# Changing a minibinder against Sm D3

The target is small nuclear ribonucleoprotein Sm D3 from Tremellomycetes.

Target sequence: MANLGVPVKLLHESLGHVITVELKTGEMYRGKLMEAEDSLNIALREITVTARDGRVSQLEQVYIRGSMIRFIIVPDLLANAPM

Starting binder: MSEEELTEEELRERFIKIARKFAEKLEKKYGMPPIFARDDEEDGEWVMVQPPVVIEAKNLDELEEKLERELQ

Computed backbone of the complex, before any changes:
Amino acid sequence: MANLGVPVKLLHESLGHVITVELKTGEMYRGKLMEAEDSLNIALREITVTARDGRVSQLEQVYIRGSMIRFIIVPDLLANAPM
Amino acid sequence: MSEEELTEEELRERFIKIARKFAEKLEKKYGMPPIFARDDEEDGEWVMVQPPVVIEAKNLDELEEKLERELQ
């Protein structure tokens, strides 16, 4: 496992906050981060999914494997203020 | 186009486009997906975190240029 410390810490600071994750399939998930594992496996709730073609749908919860993630955008680091 | 002329929503959209543009190559080079963030109170700094590399830029034009240079 390579260099997991910094990305995992950023993700853990985002727990309970809305994040954006784009999958390798091109779908974009925006939802509240509920769990984050060292492998970047994540659980989201209250998700808005935007398909590659722009269609929007909703999910109550999802578990995303880190291997499916293309990139993650976390909110403003200072907006995530000390836990 | 200058960052001064963009709304916050337009800046966010451009940030996402930059992340999308470079994410695959970053993962191929460093072995894990990149995480992008905005670390600012007032002036805004745009950050890409991909250990062992951290790229910081004061605006999105600079971020894109640095990412292009990194992935030459």
């Amino acid at each position: 496992m390579a260099n997991l410390g910094v990305p995992v810490k950023l993700l853990h600071e985002s727990l309970g906050h809305v994040i954006t994750v784009e999958l390798k399939t091109g779908e974009m998930y925006r939802g509240k981060l509920m769990e984050a594992e060292d492998s970047l496996n994540i659980a989201l709730r209250e998700i808005t999914v935007t398909a590659r073609d722009g269609r929007v749908s909703q999910l109550e919860q999802v578990y995303i494997r880190g291997s499916m993630i293309r990139f993650i955008i976390v909110p403003d680091l200072l907006a995530n203020a000390p836990m | 186009m200058s960052e001064e002329e963009l709304t916050e929503e337009e800046l966010r959209e451009r940030f996402i486009k930059i992340a999308r543009k470079f994410a695959e190559k970053l993962e191929k080079k460093y072995g894990m997906p990149p995480i992008f963030a905005r670390d600012d109170e007032e002036d805004g700094e745009w950050v890409m975190v991909q250990p062992p590399v951290v790229i910081e830029a004061k605006n999105l034009d600079e971020l894109e240029e640095k990412l292009e240079r990194e992935l030459q």

All structures and binding outcomes here are computed predictions, not measurements.

## I16→L and D39→P

Binder I16, in the first helix, rests against target I73, while loop residue D39 grazes target L77. The predicted interaction with the target is essentially unaffected, so the starting design remains the current lead. L16 shifts to target M28 and F71, P39 skims target D76, and binder E24 leaves target R70, apparently an even trade.

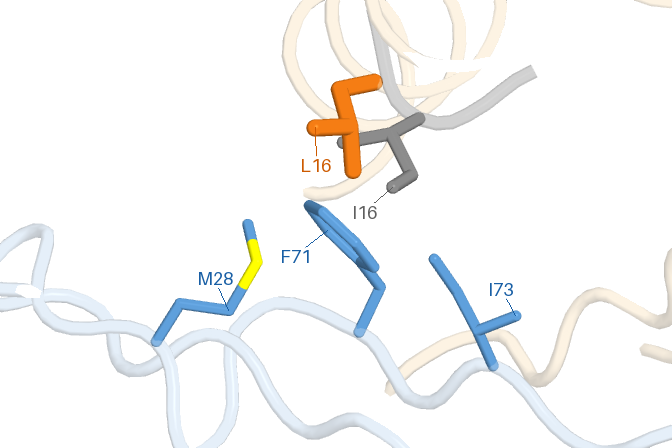
I16→L near target M28, F71 and I73, with the old side chain gray, the new one orange and target residues blue. Throughout, dashed lines are the polar contacts of just the one model drawn; the text goes by what most predictions agree on, which may be fewer bonds.

## A23→P and R38→Q

The binder's helical A23 sits against target R70 and F71, and its strand residue R38 brushes target P75 through L77. The predicted effect on binding is a decrease. P23 keeps both neighbors and Q38 stays peripheral. Proline may strain the helix, though this candidate doesn't separate the two changes.

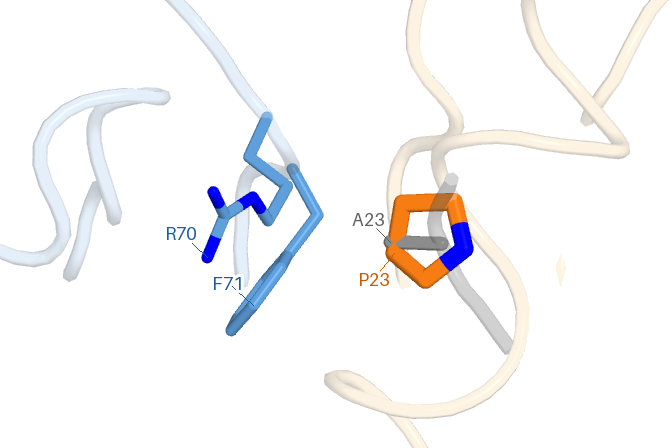
A23→P beside target R70 and F71.

## R20→I

Binder R20, in the first helix, lies against target F71 and forms a salt bridge with target E22. If the binder undergoes R20→I, the complex is expected to form far less readily. No reliable bound arrangement emerges, so I20's contacts are unknown. Depriving E22 of a polar partner is a plausible cause.

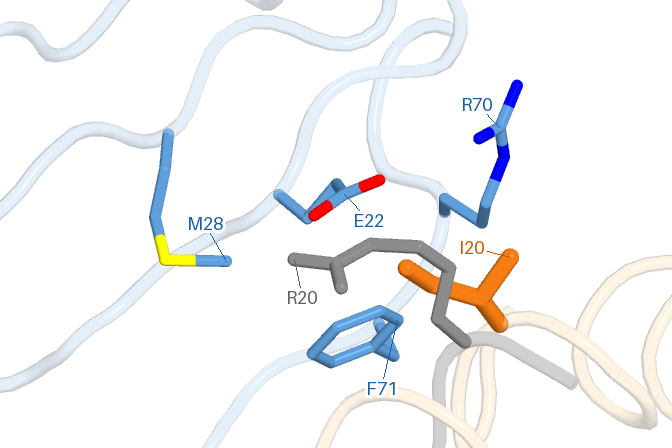
R20→I with target E22, M28, R70 and F71.

## F15→L

On the same helix, F15 contacts target I73. When it comes to F15→L, predicted binding gets better, and this becomes the current lead. L15 still meets I73, though binder I16 no longer does. Binder R12, M32 and I35 gain contacts with target L77, L40 and L10, respectively, suggesting that the smaller side chain lets the surfaces settle together.

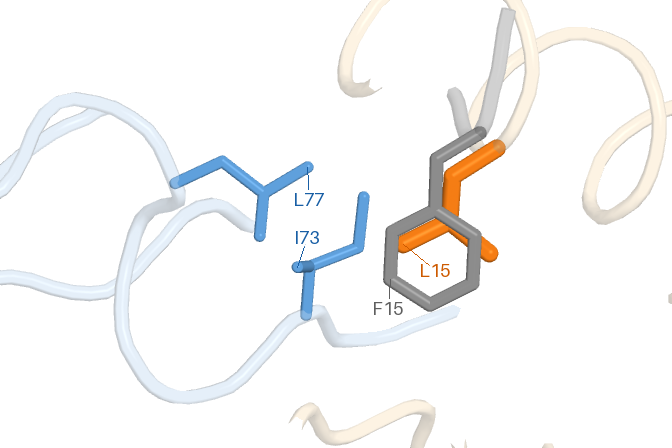
F15→L near target I73 and L77.

## P52→G

Binder loop residue P52 has no lasting target contact. The modelled interaction benefits from glycine, which is carried forward. G52 only grazes target N3, too little to explain the gain, but a more flexible loop may help.

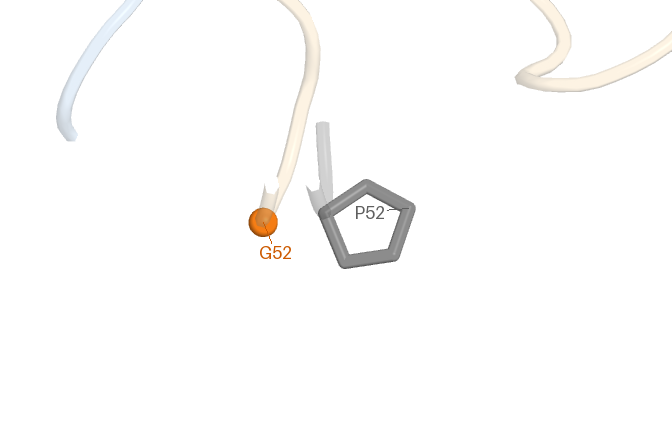
P52→G, with no target residue close enough to show.

## R20→V and P33→I

Binder R20 engages target E22 and F71, while loop residue P33 nestles against target L40 and I69. Computed binding decreases for this pair. I33 additionally reaches target R70 and I72, whereas V20 keeps F71 but loses E22. The missing salt bridge would fit the R20→I result, although I33 could contribute.

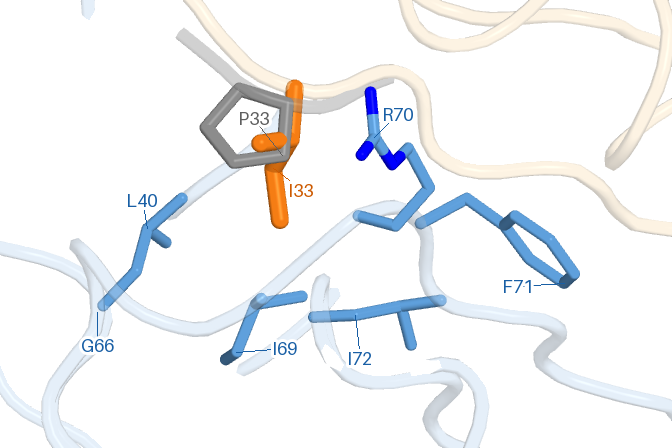
P33→I among target L40, I69, R70, F71 and I72.

## I16→V and Q50→A

In the current lead, I16 contacts target M28, and Q50, on the second strand, brushes target P7. With both changes, the complex is predicted to form more readily, so both stay. V16 retains M28, A50 lightly touches target N3 and P7, and binder R12 loses a hydrogen bond to target T20. These contacts don't explain the gain, and neither change can take sole credit.

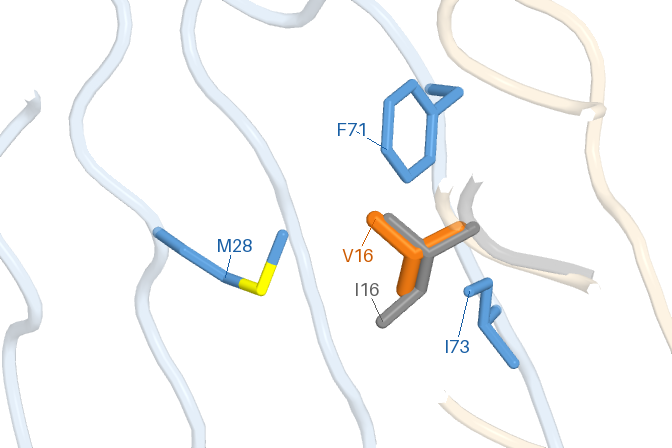
I16→V near target M28, F71 and I73.

## D40→K

Binder loop residue D40 makes no consistent target contact. With lysine there, predicted binding stays about where it was, and the current lead stands. K40 skims target L77, binder E41 gains target A79, and binder A37 loses target V74. Charge seems to matter little at this peripheral position.

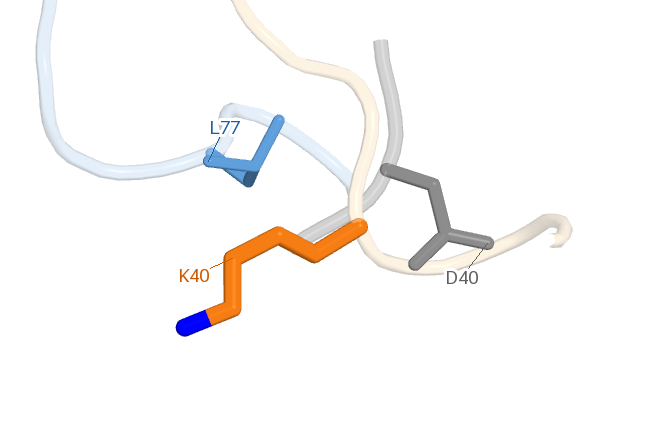
D40→K beside target L77.

## R20→Q

This candidate replaces the binder arginine that pairs with target E22 and leans on target F71. The modelled interaction is largely unaffected, and arginine stays. Q20 touches both residues and hydrogen-bonds to E22, while binder A37 loses target V74. Set against isoleucine and valine, this suggests that a polar partner for E22 matters more than positive charge.

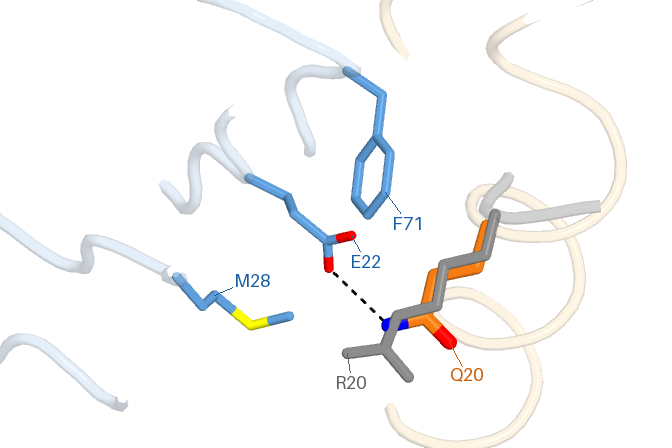
R20→Q with target E22, M28 and F71.

## A19→M

Binder A19 faces target F71 from the first helix. The predicted result of A19→M is a large decrease in binding. M19 still contacts F71, but binder A37 loses target V74. Methionine probably needs more room than this spot offers and disturbs the surrounding fit.

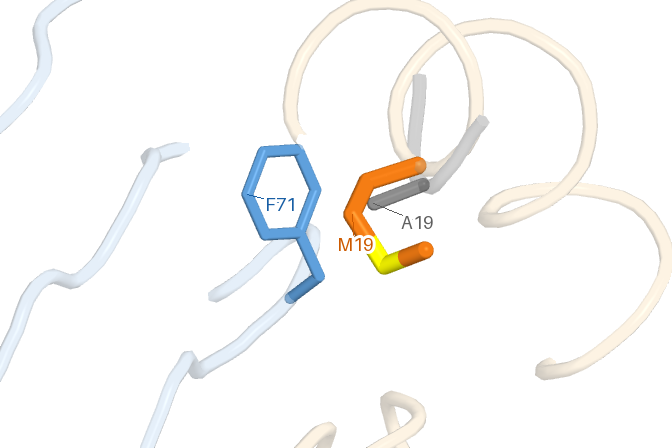
A19→M against target F71.

## R12→F and V47→Y

The binder's helical R12 lies near target R30, another positive charge, and its strand residue V47 has no stable target contact. If the binder takes both changes, the complex is expected to form more readily, making this the current lead. F12 spreads across target T20, M28, I73, L77 and L78, while Y47 finds no steady partner. Covering that mostly hydrophobic patch and removing repulsion could explain the gain, though neither change is tested alone.

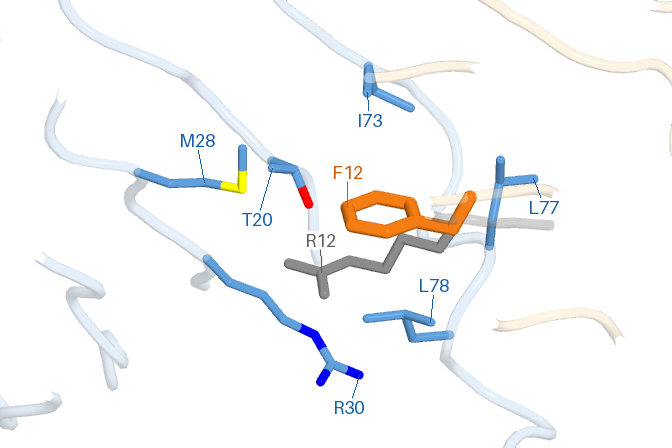
R12→F among target T20, M28, R30, I73, L77 and L78.

## E24→D and D40→K

Neither helical E24 nor loop residue D40 holds a target contact in the current lead. For this pair, predicted binding stays roughly level, and neither is kept. D24 forms a salt bridge with target R70, and K40 brushes target L78. Binder I35 gains target L10 while F12 loses target M28, so gains and losses may cancel.

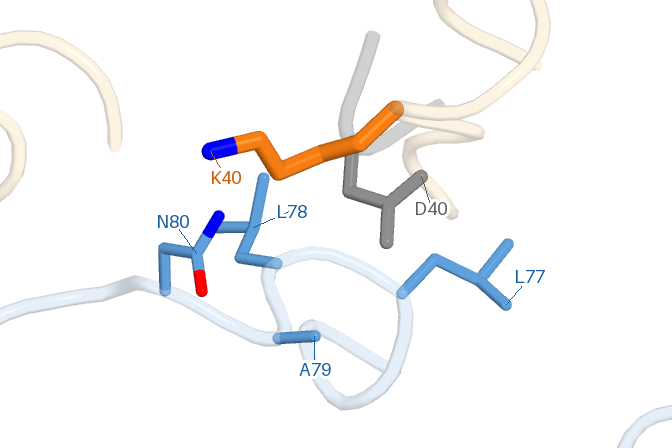
D40→K near target L77, L78, A79 and N80.

## E24→D

Here binder E24, without a regular target partner, is shortened on its own. The computed interaction is essentially unaffected, so glutamate remains. D24 again pairs with target R70. Exposed salt bridges often barely repay the cost of shedding water, which may apply here.

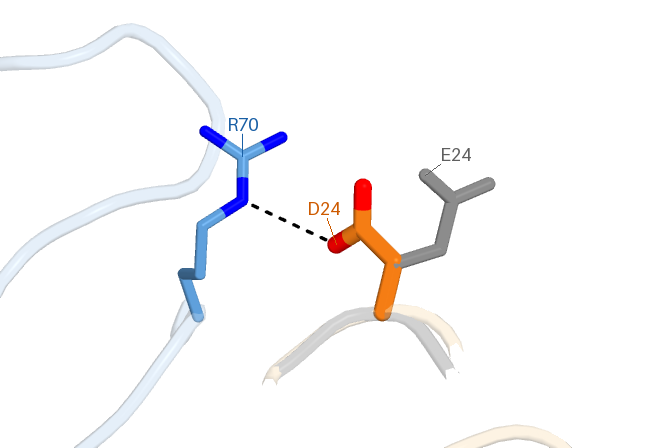
E24→D beside target R70.

## E24→D and K25→R

Binder E24 and its helix neighbor K25 both lack persistent target contacts. The predicted difference in binding is negligible, leaving the current lead in place. The bridge from D24 to target R70 returns, and R25 remains unengaged, consistent with a conservative swap outside the interface.

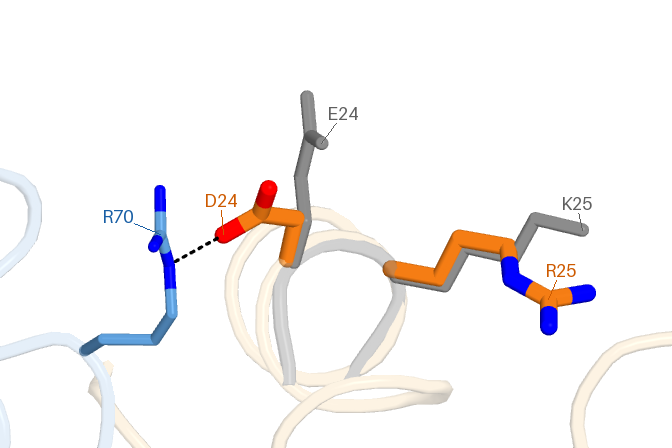
E24→D and K25→R with target R70.

## S2→P

S2 sits in the binder's N-terminal loop without a sustained target contact. With proline there, the complex is expected to form about as readily, and serine stays. P2 finds no partner either, probably because this end lies away from the target.

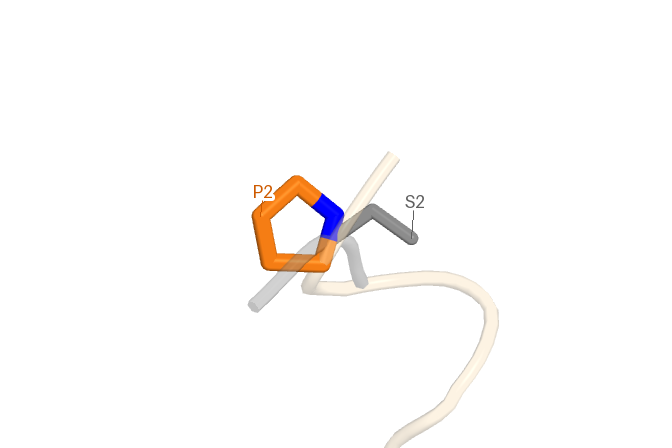
S2→P, with no target residue near enough to draw.

## F12→W and P33→I

Binder F12 covers target T20, M28, I73, L77 and L78, and binder P33 meets target L40 and I69. Now, when it comes to this pair, predicted binding gets worse. W12 retains only T20 and I73, while I33 adds target R70, F71 and I72. Binder E27 also gains a salt bridge to R70, and I35 reaches target L10. Tryptophan may fit the patch poorly, or the loop may need proline's rigidity; both candidates containing I33 fare worse, but neither isolates it.

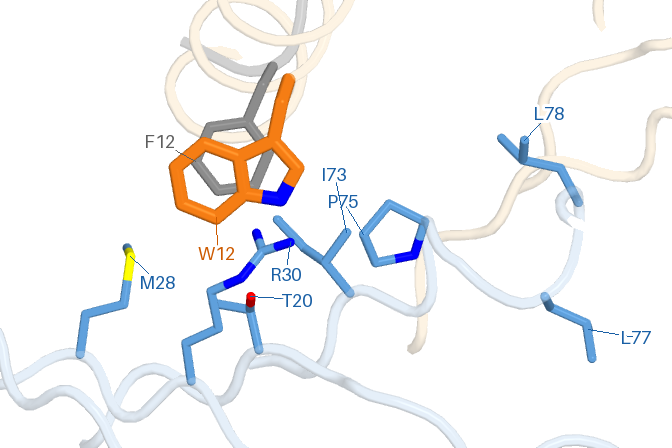
F12→W among target T20, M28, I73, L77 and L78.

## The final design and what the target favors

The best design carries R12→F, F15→L, I16→V, V47→Y, Q50→A and P52→G. It is predicted to bind far better than the start, with a confidently modelled interface.

Final binder: MSEEELTEEELFERLVKIARKFAEKLEKKYGMPPIFARDDEEDGEWYMVAPGVVIEAKNLDELEEKLERELQ

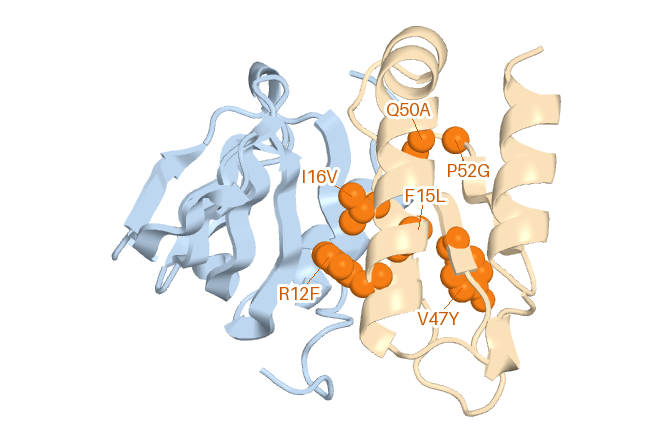
The final complex, with the target pale blue, the binder pale orange and side chains that differ from the start as orange spheres.

The predictions favor a binder helix with closely fitted hydrophobic side chains: F12 on the patch around target I73, L15 and V16 against target I73 and M28, and small alanines at 19 and 23 over target F71. At binder position 20, they favor a long polar side chain, arginine or glutamine, that reaches target E22.

The modelled interface also rests on features never varied here. Binder P34 and F36 make backbone hydrogen bonds to the target strand at I72 and V74, binder M32, I35, V49 and P51 surround target P7, and binder E27 pairs with target K24. Nearby on the binder, glycine is favored over proline at 52.

The predictions argue against bulk at binder position 19 and branched hydrophobic residues at 20. Less certainly, they disfavor proline at 23, tryptophan at 12 and isoleucine at 33. Adding a salt bridge at 24 or reversing the charge at 40 brings no clear predicted gain.